The target is a DUF559 domain-containing protein from Myxococcia, possibly a single domain of a larger chain. Its site lies toward the C-terminus and takes in a strand, the last helix and neighbouring loops. The binder is a nanobody, numbered sequentially rather than by an antibody scheme. All structures and outcomes here are model predictions, not experimental results.

Target sequence: MKRKRVKPILRQRAAELRKNETSTEIVLWKYLRKKRMCGLTFRRQHPIGDFIVDFYCPKIGLVIELDGLVHKTQQERDVERSRLLQAIGCTIIRFENHLVFEQLDLVLGNIRTVCLALSSKG

Starting binder: DVQLQESGGGLVQAGGSLRLSCAASGSVLSFDVMGWWRQAPGKEREFVARILSNGRIRLADSVKGRFTISIDSAENTLALQMNRLKPEDTAVYYCFATSGKLYWGQGTQVTVSS

At the outset, binder Gly100 pairs backbone to backbone with target Ile92 and Arg94, while binder Asp32 hydrogen-bonds to target Gln86. The binder's Trp37, Phe47, Phe96, Leu102 and Trp104 cover the target helix from Asn110 to Ala117, and its Arg50 and Arg58 bond to the backbone at that helix's end. Each design applies swaps to the working design, the best binder so far, and is compared with it.

Asp32Asn + Leu102His yields a binder predicted to grip far less firmly than the start. No reliable complex emerges. The CDR1 swap removes the charge from the group bonded to target Gln86, and the CDR3 swap puts a polar ring where leucine lay against target Asn110 and Thr113. Either could be responsible.

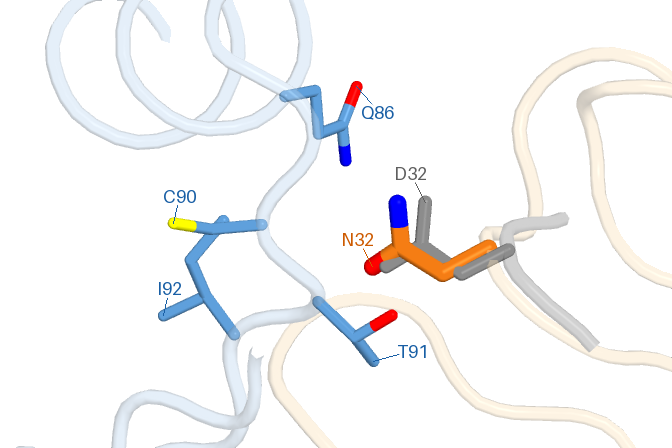
Asp32Asn beside target Gln86 and Thr91, with the old side chain gray, the new one orange and target residues blue, as in all close-ups. These views use one predicted model apiece and draw its polar contacts as dashes; the text goes by what most predictions agree on, which may be fewer bonds.

For Val33Ile + Leu102Tyr, the computed verdict is a severely impaired binder. Val33, in CDR1, only grazes target Thr91 and Leu118. Both replacements add bulk, and tyrosine may be too large for leucine's place on the helix, but there is no dependable pose to confirm this.

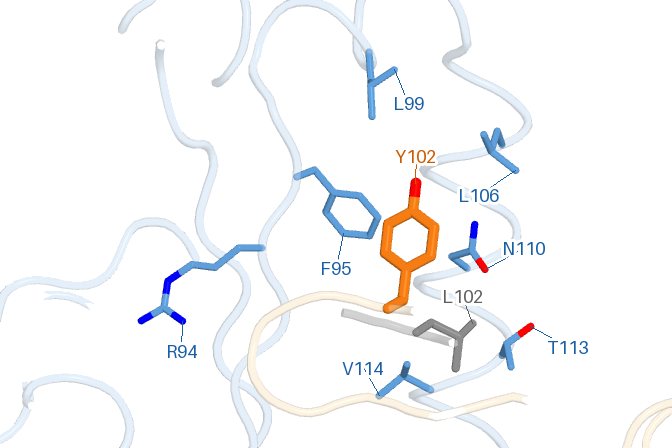
Leu102Tyr near target Asn110, Thr113 and Val114.

With Arg50Ser + Arg58Leu, predicted affinity falls steeply. These CDR2 arginines bond to the target backbone, Arg50 at Ala117 and Arg58 at Leu116 and Ser119. A helix's end exposes carbonyl oxygens that suit long, positively charged donors. Serine is short and leucine has no side-chain donor, which may explain why the binder finds no settled position.

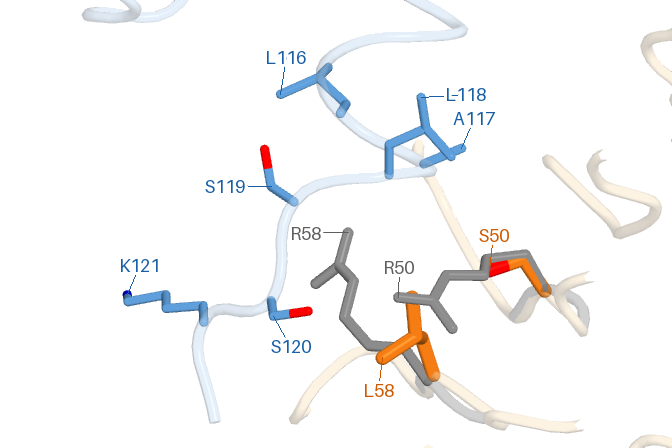
Arg50Ser + Arg58Leu beside target Leu116 through Lys121.

Phe96Gln + Leu102Ser sends modelled binding far below that of the working design. The original CDR3 residues rest on the helix, Phe96 on target Ala117 and Leu102 on target Asn110 and Thr113. Making both polar probably strips away hydrophobic cover, and the placement becomes uncertain.

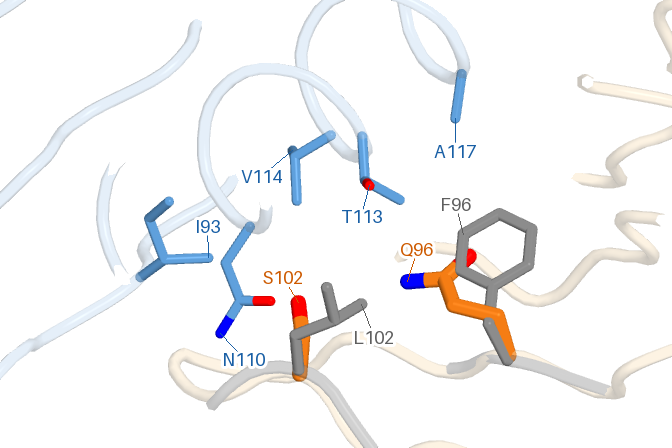
Phe96Gln + Leu102Ser facing target Asn110, Thr113 and Ala117.

The Arg50Gln + Arg58Gln variant, modelled with the target, appears a much weaker binder. No convincing arrangement is found. Glutamine can donate hydrogen bonds, but it is neutral and shorter than arginine, so reach or charge seems to matter at one or both positions.

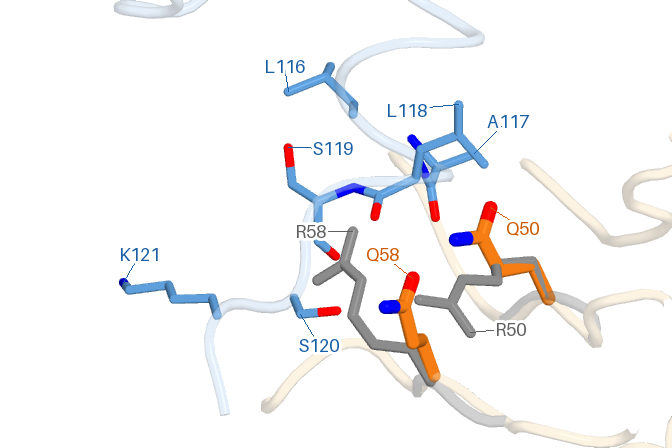
Arg50Gln + Arg58Gln near target Leu116, Ala117 and Ser119.

Arg58Leu + Thr98Ile gives a binder expected to hold the target more firmly, and it becomes the working design. Leu58 gives up arginine's backbone bonds and lies against target Lys121 and Gly122. In CDR3, Thr98 only brushed target Thr91 and Val114, whereas Ile98 packs against Val114, a natural hydrophobic match. Binder Arg50 gains a bond to the backbone of target Ser119, while binder Phe47 leaves target Ala117. Neither swap can be credited alone, but Arg58 is evidently dispensable in this setting.

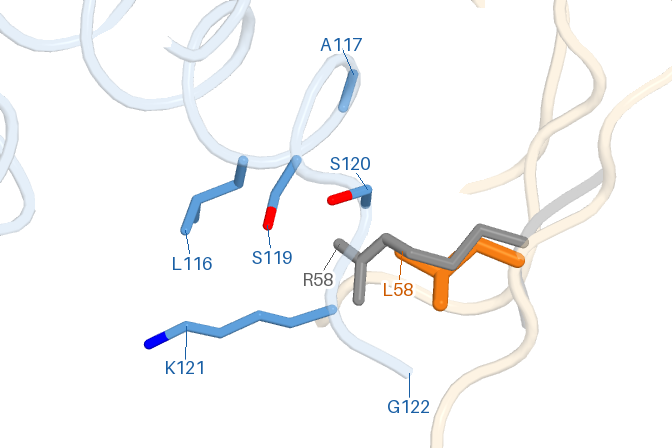
Arg58Leu beside target Ser119, Lys121 and Gly122.

For Arg50Ser + Lys101Val, the prediction is a greatly impaired binder, with no credible pose. Lys101, in CDR3, has only marginal contact with target Ile92 and Ile93, whereas Arg50 now bonds to the backbone of both target Ala117 and Ser119. The lost arginine is the likelier cause, although valine could also disturb the loop.

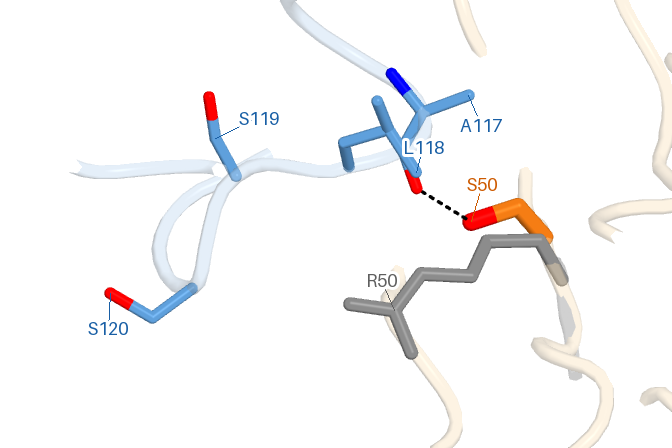
Arg50Ser beside target Ala117 through Ser120.

When Leu58Ile + Gly100Ser is introduced, computed affinity drops sharply and the binder cannot be placed reliably. Isoleucine changes the shape of the side chain against target Lys121 and Gly122. Serine adds a side chain where glycine pairs with target Ile92 and Arg94, but it retains the backbone groups that pairing needs. The contacts leave this result unexplained.

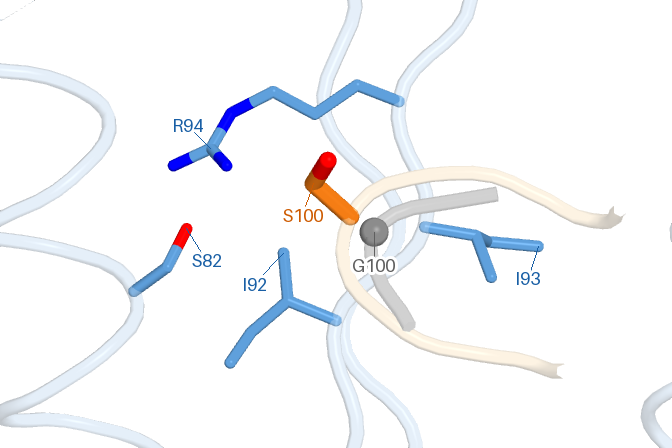
Gly100Ser near target Ile92, Ile93 and Arg94.

Arg50Asp + Leu52Phe puts predicted binding far down, leaving no well-defined complex. Aspartate brings a negative charge to the target backbone at Ala117 and Ser119, where carbonyl oxygens would be expected to repel it. Phenylalanine also enlarges a CDR2 residue that only skimmed target Ala117 and Leu118, so crowding may contribute.

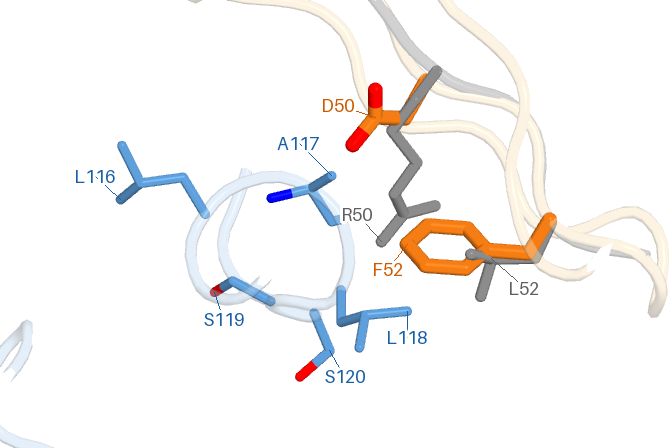
Arg50Asp + Leu52Phe near target Ala117, Leu118 and Ser119.

Modelled in the complex, Asp32Arg + Leu58Arg appears a stronger binder, and it becomes the working design, retaining Ile98. Asp32 bonded to target Gln86 and lay against Thr91. The longer Arg32 instead bonds to target Thr91 and the backbone of Gly89, packing against both. The restored Arg58 trades contact with target Lys121 and Gly122 for its former bonds to Leu116 and Ser119, and rests on Ser119 and Ser120. Binder Phe47 returns to target Ala117, while binder Arg50 keeps only its bond to that residue. Both new arginines supply donors to the target backbone, which plausibly accounts for the gain, though their shares are unknown.

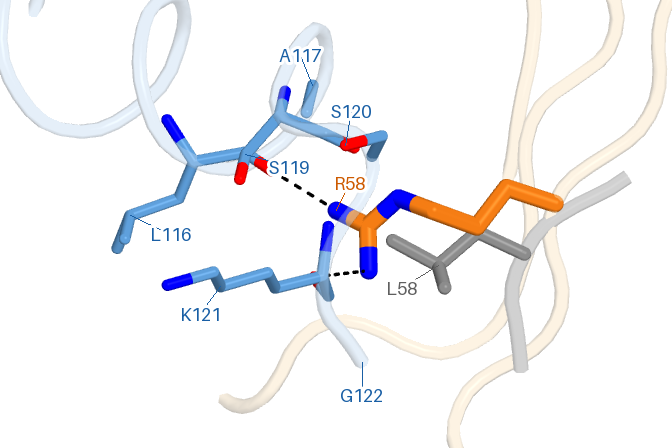
Leu58Arg beside target Leu116, Ser119 and Ser120.

Ser99Arg + Gly100Tyr produces a binder predicted to grip about as firmly as the working design, and it is not carried forward. CDR3 position 99 has no lasting target contact with either side chain. Tyr100 preserves the backbone pairing with target Ile92 and Arg94, packs against them and against Ser82 and Gln86, and bonds to Gln86. Binder Arg50 also regains packing on target Ala117. Glycine is therefore not required, but the added contacts bring no clear benefit.

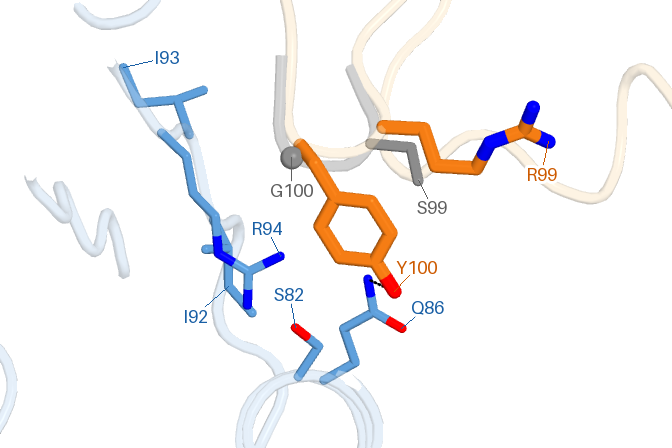
Ser99Arg + Gly100Tyr near target Ser82, Gln86, Ile92 and Arg94.

The modelled verdict on Arg50Lys + Ser99Glu is a badly impaired binder, with no trustworthy pose. Lysine keeps the positive charge but lacks arginine's flat, multi-donor tip, which may be needed at the backbone of target Ala117. Ser99 has no regular target contact to lose, although an effect of the new negative charge cannot be excluded.

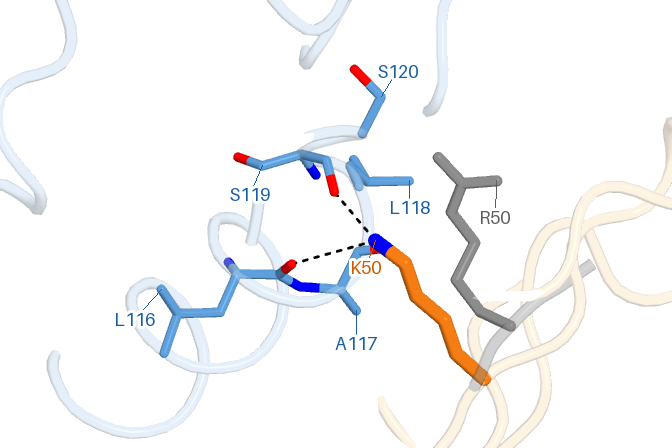
Arg50Lys beside target Leu116, Ala117 and Ser119.

With Arg50Met + Leu102Arg, expected affinity falls a long way. Methionine is long but cannot donate the bond to target Ala117, and arginine puts a large charged group where leucine fits against target Asn110 and Thr113. Either change could explain the absence of a settled complex.

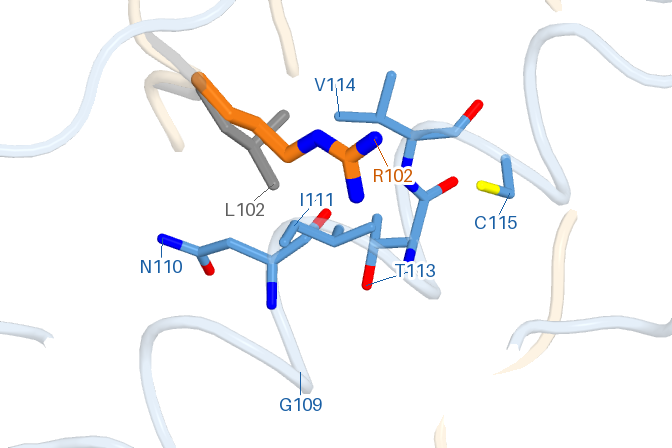
Arg50Met + Leu102Arg, shown at position 102 near target Asn110, Thr113 and Val114.

Arg50Lys + Leu52Val leaves computed binding far below the working design, and the pose is unresolved. Leu52 makes only glancing contact with target Leu118, so shortening it should cost little directly. Lysine has now fared poorly with two different partner swaps, suggesting that charge alone cannot replace Arg50 at target Ala117.

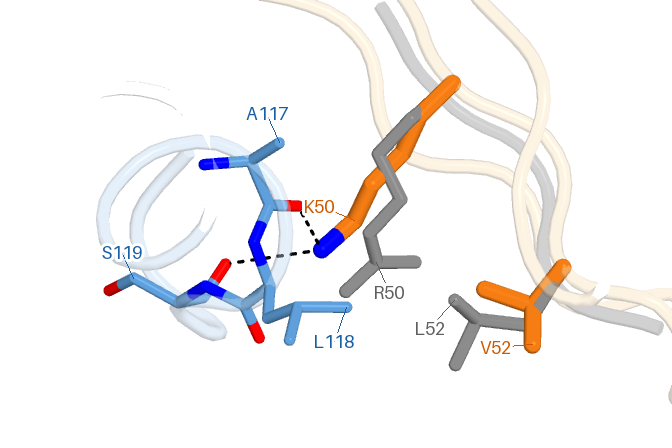
Arg50Lys + Leu52Val near target Ala117, Leu118 and Ser119.

In the model, Arg58Ala + Leu102Val appears little different as a binder, and the working design stands. Ala58 loses the bonds to target Leu116 and Ser119 but still meets Ser120. Val102 only brushes target Asn110 and Val114, where leucine packed on Asn110 and Thr113. Binder Phe47 gains contact with target Ser120 and binder Arg50 packs on target Ala117, perhaps compensating. Both positions can evidently take a smaller nonpolar residue.

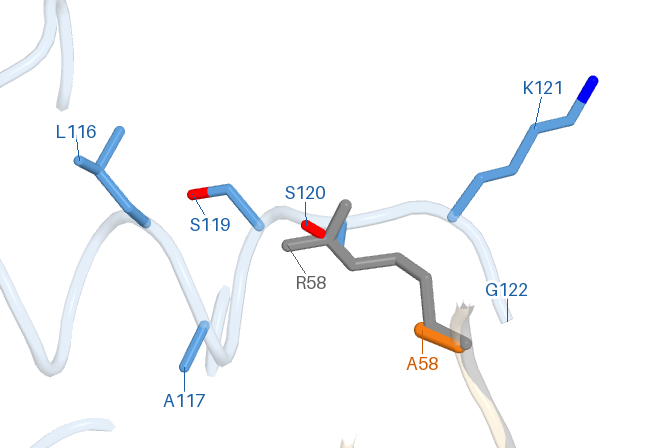
Arg58Ala near target Leu116, Ser119 and Ser120.

Arg50His + Leu102Thr results in a binder predicted to hold far less firmly, with no dependable placement. Histidine is probably too short to reproduce the bond to target Ala117. Threonine resembles the tolerated valine in shape but brings a hydroxyl to the contact with target Asn110 and Thr113, so polarity may add to the loss.

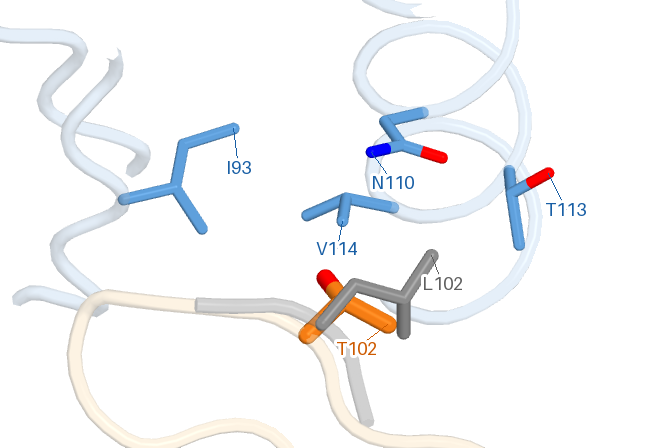
Arg50His + Leu102Thr, shown at position 102 near target Asn110, Thr113 and Val114.

The best design overall carries Asp32Arg + Thr98Ile, with position 58 back at its original arginine. It is predicted to bind far better than the start, and its interface is modelled with confidence.

Final binder: DVQLQESGGGLVQAGGSLRLSCAASGSVLSFRVMGWWRQAPGKEREFVARILSNGRIRLADSVKGRFTISIDSAENTLALQMNRLKPEDTAVYYCFAISGKLYWGQGTQVTVSS

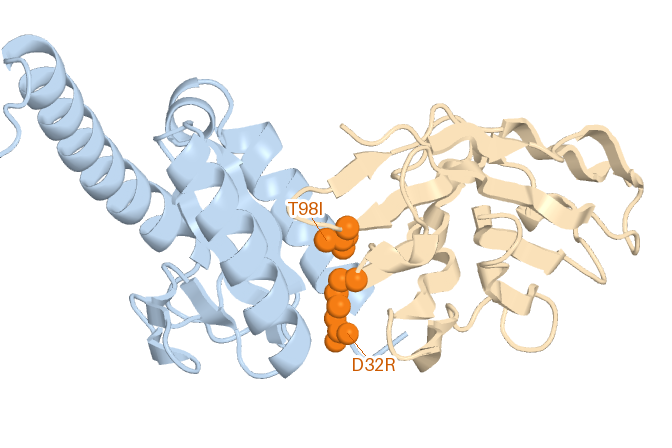
The whole final complex, with the target pale blue, the binder pale orange and the side chains that differ from the start as orange spheres.

The predictions favor a binder that covers the target's last helix with hydrophobic side chains: Trp37, Phe47, Phe96 and Trp104 over target Thr113, Leu116 and Ala117, Ile98 on target Val114, and leucine or valine at 102. They also favor arginine as a donor to the target backbone, at binder position 32 for Gly89 and especially at 50 for Ala117. Position 58 is more permissive, accommodating arginine, leucine or alanine. Position 100 pairs with target Ile92 and Arg94 through its backbone, as either glycine or tyrosine.

The changes to avoid are replacing Arg50, even with lysine, and putting polar, charged or bulky aromatic residues at 102. Every design with such a swap is predicted to bind far worse. Because all swaps come in pairs, these preferences are inferences from recurring patterns rather than isolated effects.